Client: The target is lactoylglutathione lyase: MSETQGYVFNHTMLRIKDPEASNKFYQDVLGMSLVRKLDFEEWKFSLYFLAYLEEGEKVPSEEKANAAYTFGRQSVLELTHNWGTEKEDGAVYHDGNSDPRGFGHICVSVPDIKKACERFEKLGVEFQKKLGEGGMKNIAFIKDPDNYWIEIVQKDLM

The starting design is this minibinder: SLKEFLSAIAKALNAMESALNKMIAEAKARVKAGEDVEENKRRIAELRRMLREVQYARESIFRKYF

This is the structural model for those sequences.
């Protein structure tokens, strides 16, 4: 047994300009569910915690149980909104894929990448790289409202 | 107390943010009016960088202590 048994990769955090746009994208386009929301009025920011739920999975509503659930599971996306950024003109955050480079992307695995990408095109989702383009023909990259890259993969084609 | 100090920091950062937003609005109005357009565009960019630093400080302090 390793000293790290029981460790969980709990979440990644992305700063977002506009929570209405980002929550619509991650919930409606990518089908994630909001599992926890925190508002810090004195400090003028909010946190949105999103995850993919399995069929029948229950998200506790009681505060202590909800916190334990949110920080105890794998694969949570945290969106951080500093109040007021949604009213600014143009981009607010650097996506990491131009100088200076750093953070690259998150990844969503889908059961049928052709069907998913066709759906994304119908919904008007912006692509950084369409399926079939470039050297890695079996993956795609889409962009969220802040131009963060999201890699789309199908595990049995990798 | 630490709680009172942190609340004072948040209040000061919020006041700085408010002032920066007002200055940005004034500079944007000058650009729209054609007044010193390139100077005011540079000023808007600088003020936005300062605004981001205030927001990052506020977020960072919160995450460190709460």
């Amino acid at each position: 047994m390793s000293e790290t048994q029981g460790y969980v990769f709990n979440h990644t955090m992305l700063r977002i300009k506009d929570p209405e746009a980002s929550n619509k994208f991650y919930q409606d386009v990518l089908g994630m569910s909001l599992v926890r929301k925190l508002d810090f009025e004195e400090w003028k920011f909010s946190l949105y915690f999103l995850a993919y739920l399995e069929e029948g999975e229950k998200v506790p509503s009681e505060e202590k149980a909800n916190a334990a659930y949110t920080f105890g599971r794998q694969s949570v996306l945290e969106l951080t909104h500093n109040w007021g950024t949604e009213k600014e003109d143009g981009a607010v955050y650097h996506d990491g894929n131009s100088d200076p480079r750093g953070f690259g992307h998150i990844c969503v695995s889908v059961p049928d990448i052709k069907k998913a990408c066709e759906r994304f095109e119908k919904l008007g989702v912006e692509f950084q790289k369409k399926l079939g383009e470039g050297g890695m023909k079996n993956i795609a990259f889409i962009k969220d409202p802040d131009n963060y890259w999201i890699e789309i993969v199908q595990k049995d084609l990798m | 107390s630490l709680k009172e100090f942190l609340s004072a920091i948040a209040k000061a950062l919020n006041a700085m943010e408010s002032a920066l937003n007002k200055m940005i609005a004034e500079a944007k109005a000058r650009v729209k009016a054609g007044e010193d357009v390139e100077e005011n565009k540079r000023r808007i960019a600088e003020l936005r960088r300062m605004l981001r630093e205030v927001q990052y400080a506020r977020e960072s302090i919160f995450r460190k202590y709460f």

Consultant: All the structures and outcomes here are predictions, with no measured affinities behind them.

Client: What does R58Q/F66Y do?

Consultant: The predicted effect is negative. Binder R58, in helix 2, hydrogen-bonds to the backbone of target W43 and lies against W43 and K44, while binder F66, at the chain's end, also contacts W43. The mutant cannot be placed reliably on the target. Glutamine may lack arginine's reach, but tyrosine's added hydroxyl could also be responsible.

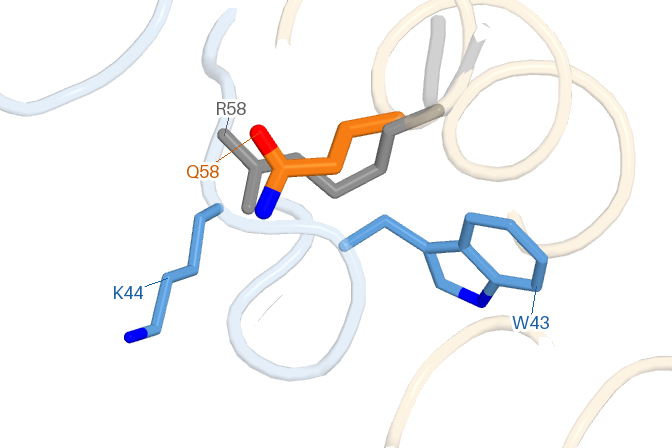
R58Q beside target W43 and K44, overlaid on the earlier pose, with the old side chain gray, the new one orange and target residues blue. Only one of the repeated predictions is pictured each time, with dashes for its possible hydrogen bonds; the description keeps to bonds found in a majority of the models.

Client: How about A19E/R48K?

Consultant: It is predicted to be neutral, so the starting design remains the running best. Binder position 19 has no lasting contact either way. Binder R48 forms a salt bridge with target E88 and a hydrogen bond to the D89 backbone, whereas lysine pairs with D89 instead. Binder Q55 and E59 also gain contacts with target W83 and T80, respectively. Either cation seems acceptable to this acidic loop.

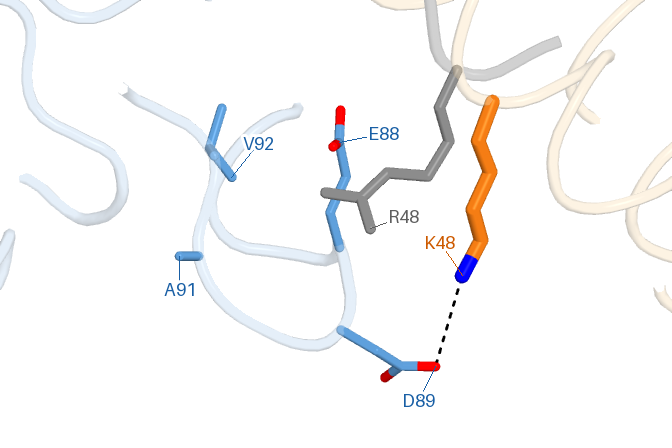
R48K near target E88, D89, A91 and V92.

Client: And L6S/A10G?

Consultant: The calculation disfavors it and finds no dependable binding arrangement. In helix 1, binder L6 rests against target W43, and A10 against E42 and W43. Both changes strip nonpolar surface from around the tryptophan, and glycine may loosen the helix too.

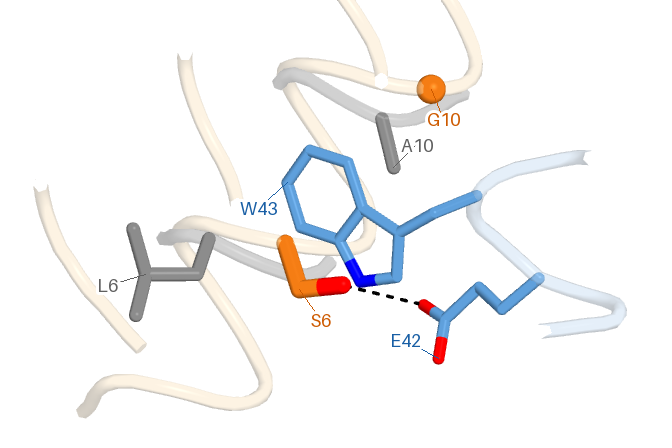
L6S/A10G beside target E42 and W43.

Client: What happens with A10T/R58N?

Consultant: I expect a weaker binder, and its placement is uncertain. Branched threonine may crowd the spot that binder A10 fills against target E42 and W43. Asparagine is probably too short to reach the W43 backbone as R58 does. Their effects can't be separated.

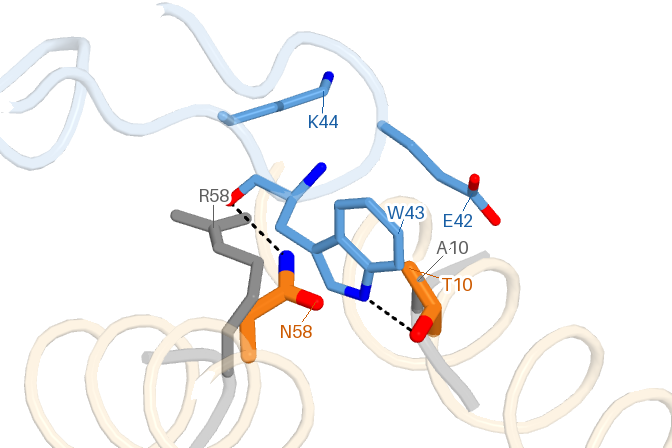
A10T/R58N with target E42, W43 and K44.

Client: What is the prediction for N14D/R48Y?

Consultant: It is deleterious, with no trustworthy model of the complex. Binder N14 hydrogen-bonds to the backbone of target E42 and touches K44. Aspartate lacks the amide's hydrogen-bond donor and brings negative charge near E42. Tyrosine at 48 also gives up the charge that pairs with target E88, so either could hurt.

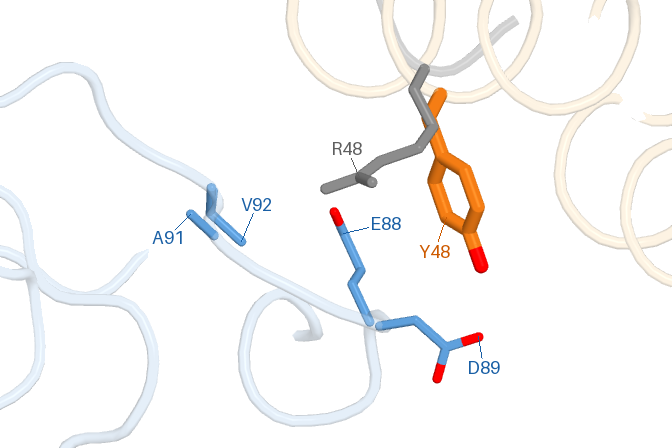
R48Y near target E88, D89, A91 and V92.

Client: How does R48Y/L51F/R52A/F66V fare?

Consultant: Its predicted effect is negative, and the pose is unresolved. Binder R48 and R52 both form salt bridges with target E88, and R52 also lies against V92, so losing both plausibly releases that loop. However, the mutant also enlarges binder L51, which only grazes E88, and removes the F66 ring from beside target W43.

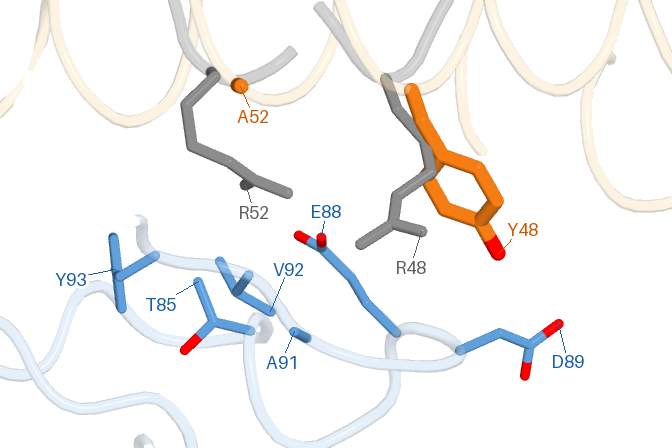
R48Y/R52A facing target E88, D89, V92 and their neighbors.

Client: What about E53R/Y56F?

Consultant: This is expected to be a stronger binder, and it becomes the running best. Binder position 53 has no persistent contact before or after, and F56 lies against target R15 and Y93 just as tyrosine does. The contacts don't explain the gain, though they suggest the hydroxyl is dispensable.

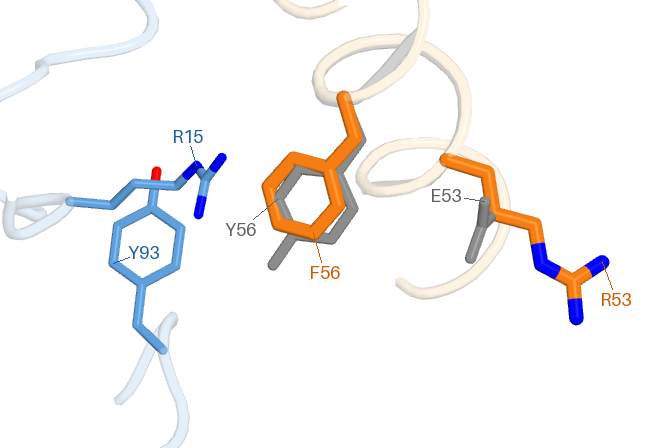
E53R/Y56F with target R15 and Y93.

Client: On that background, what does E17A/N21V/E35I/F62V do?

Consultant: It is predicted to be beneficial, so all four changes carry forward. Binder E17, by now only brushing target K44 and W83, loses those contacts as alanine. Positions 21 and 35 stay off the interface. Binder V62 meets the same aromatic patch as phenylalanine, target F40, W43 and F45, while binder F56 largely loses its contact with R15. Valine evidently suffices for the patch, but no single change can take the credit.

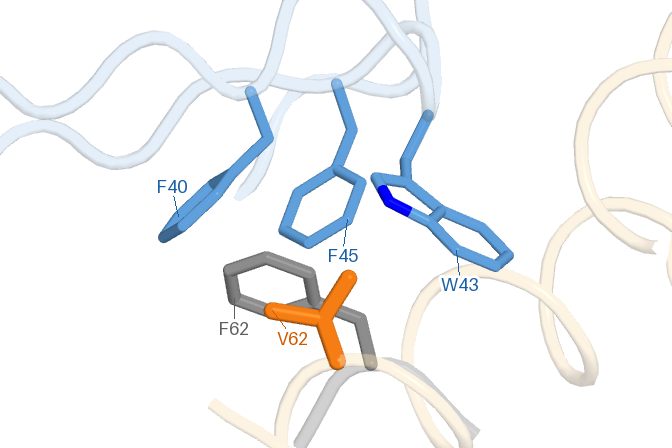
F62V against target F40, W43 and F45.

Client: And R58V/E59R?

Consultant: The calculation strongly disfavors it and cannot settle on a pose. Binder E59, in helix 2, makes a salt bridge with target R15, hydrogen-bonds to N82 and contacts T80. Arginine there would face another positive charge. Meanwhile, valine's side chain cannot supply the hydrogen bond that R58 makes to the target W43 backbone.

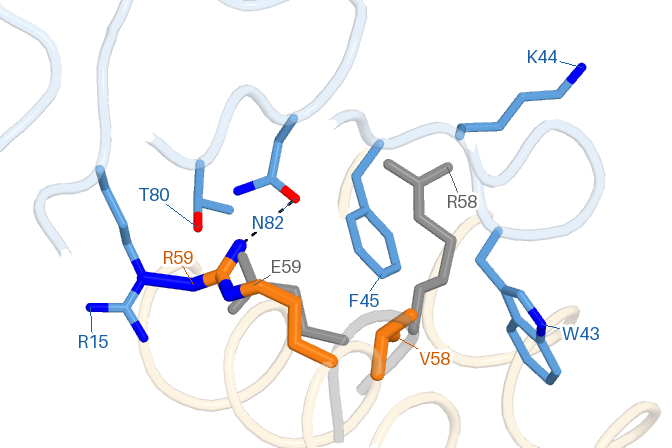
R58V/E59R with target R15, W43, K44, T80 and N82.

Client: What comes of F56Y/E59P/I61A/K64L?

Consultant: A much weaker binder is expected, with no credible docking. Proline removes binder E59's pairing with target R15 and probably distorts helix 2, while alanine trims the I61 side chain that rests on target W43. Binder F56 only skims R15 and K64 has no regular partner, making them less obvious suspects.

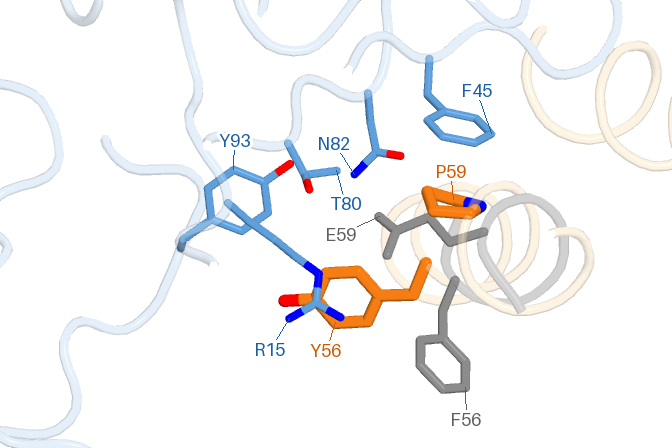
F56Y/E59P near target R15, T80, N82 and Y93.

Client: How does E59R/I61L compare?

Consultant: The predicted effect is strongly negative, and again the complex is ill defined. The charge reversal opposite target R15 is the likelier cause, since leucine keeps binder position 61 hydrophobic beside target W43. This mutant alone can't establish that.

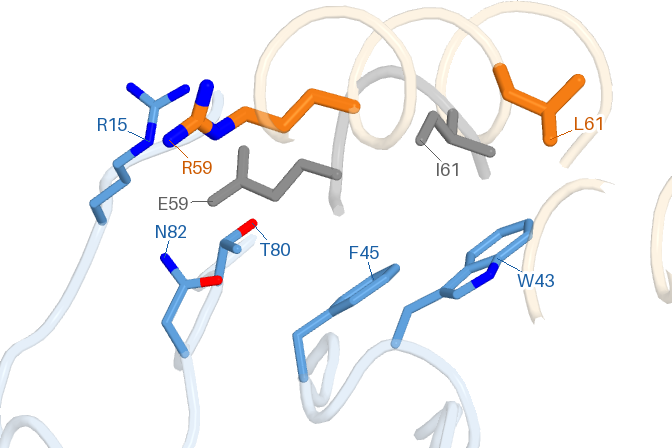
E59R/I61L with target R15, W43, T80 and N82.

Client: What about S7K/I61L?

Consultant: That is predicted to be neutral and is not carried forward. Binder S7 hydrogen-bonds to target E42, whereas lysine simply lies against it, and binder A10 loses its own E42 contact. L61 meets target W43 as isoleucine does. Leucine being tolerated here points more firmly to E59R in the previous mutant.

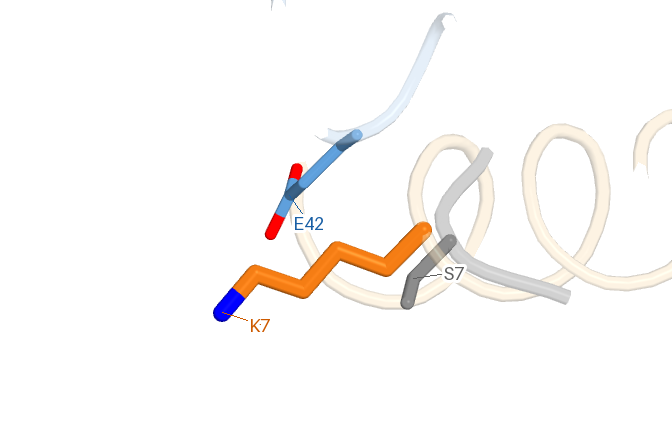
S7K beside target E42.

Client: And K28Y/R48K/R58V/R63H?

Consultant: It is predicted to be highly deleterious, leaving no reliable pose. Tyrosine removes binder K28's salt bridge with target D89, and valine again forfeits R58's bond to the W43 backbone. Binder R48 now engages target E88, D89 and A91, though lysine is tolerated in the earlier mutant. Binder R63 only lightly contacts target M13, E78 and T80. I suspect positions 28 and 58 most, but neither is isolated.

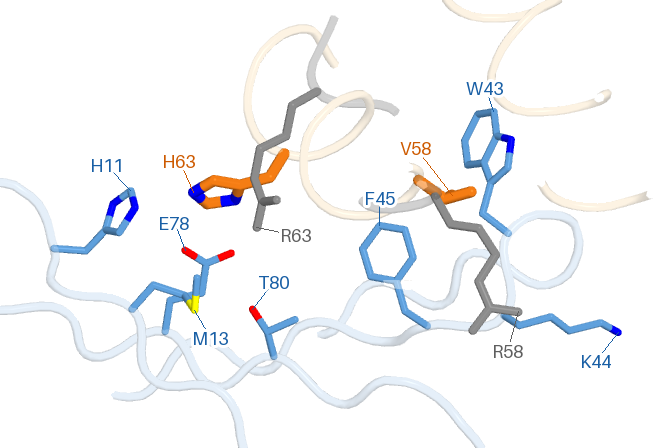
R58V/R63H with target M13, W43, K44, E78 and T80.

Client: What does S7Y/V62Y give?

Consultant: The calculation disfavors it. Binder Y7 trades serine's hydrogen bond to target E42 for contact with E42 and W43, and Y62 still meets target F40, W43 and F45. Elsewhere, binder A10 loses touch with E42, and R58 loses its hydrogen bond to the W43 backbone. The neutral S7K/I61L shares the losses at E42, so the R58 bond may be the telling difference, perhaps disturbed by two bulky rings around W43.

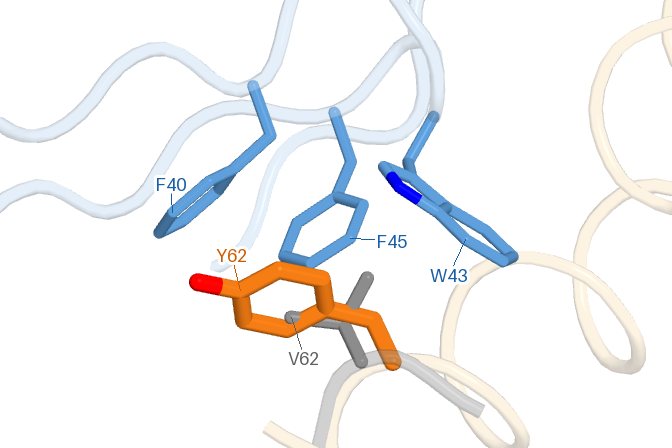
V62Y against target F40, W43 and F45.

Client: How about S7Y/I9L/F56Y/E59K?

Consultant: Expect a far weaker binder, whose position is undetermined. Lysine at 59, like arginine, would replace the salt bridge to target R15 with repulsion. The mutant also removes binder S7's hydrogen bond to target E42, reshapes I9 where it touches W43, and restores the hydroxyl at 56. The blame may be shared, but every replacement of E59 comes with a large predicted loss.

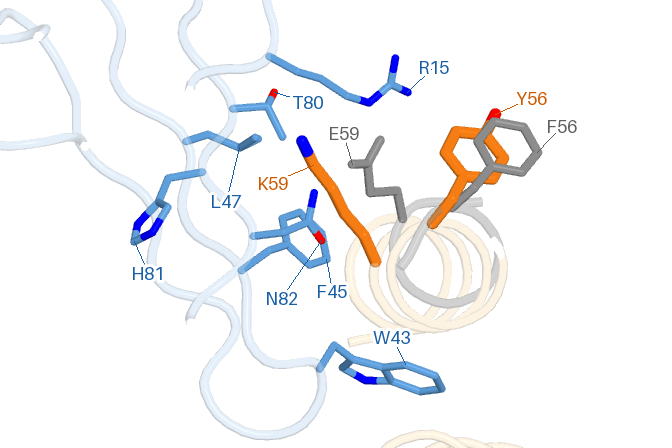
F56Y/E59K overlaid on the earlier pose, with target R15, F45, T80 and N82.

Client: What is the outcome for L13R/R48A?

Consultant: The predicted effect is severely negative, and no convincing complex emerges. Alanine cannot keep binder R48's salt bridge to target E88 or its hydrogen bonds to the D89 and A91 backbone. Binder L13 makes only glancing contact with target W43, but a charge there might upset how the binder's helices fit together.

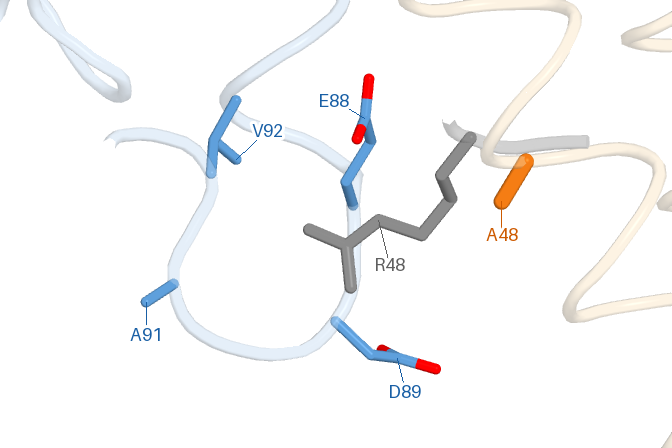
R48A near target E88, D89, A91 and V92.

Client: And K32A/K64A?

Consultant: The calculation favors it, and it becomes the running best. Neither binder position, 32 in helix 1 or 64 in helix 2, has a lasting target contact before or after. Alanine's preference for helices or the reduced positive charge might help, but the contacts offer no explanation.

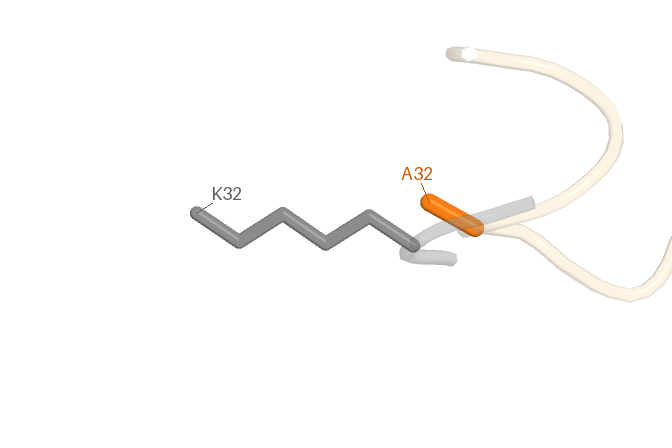
K32A, with no target residue close enough to be drawn.

Client: Which design is best overall?

Consultant: That one, carrying E17A/N21V/K32A/E35I/E53R/Y56F/F62V/K64A. It is predicted to be a much stronger binder than the starting design, with a confidently modelled interface.

Its sequence is: SLKEFLSAIAKALNAMASALVKMIAEAKARVAAGIDVEENKRRIAELRRMLRRVQFARESIVRAYF

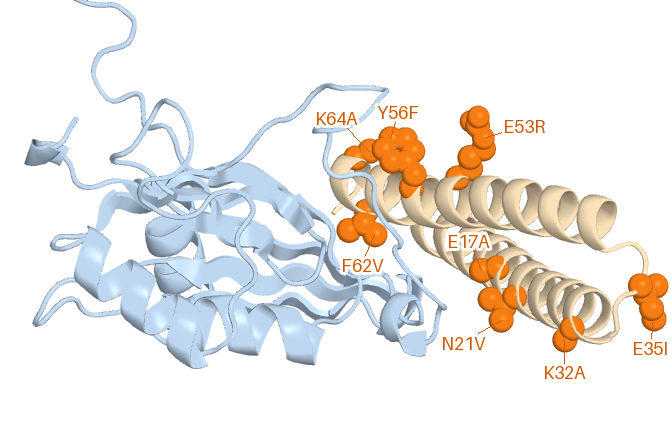
The final complex, with the target pale blue, the binder pale orange and side chains that differ from the start as orange spheres.

Client: So what does this target want from a binder?

Consultant: The predictions favor a nonpolar surface around target W43, supplied by binder I9, A10, I61, V62 and F66. Leucine is tolerated at 61, and valine is enough at 62. Beside that patch, they favor a long donor, R58, reaching the W43 backbone, with binder S7 and N14 hydrogen-bonding to target E42.

They also favor matched charges: an acid at binder 59 for target R15, and cations at 28, 48 and 52 for the E88 and D89 loop. Binder R63 pairs with target E78 in the final model, and Q55 rests against N82.

They disfavor mutants with a cation or proline at 59, a shorter side chain at 58, an uncharged one at 48, or tyrosines at both 7 and 62. Since changes always come in groups, these are patterns rather than individual effects. The predicted gains come from leaving those polar anchors in place, making conservative hydrophobic swaps at 56 and 62, and changing positions with little or no target contact.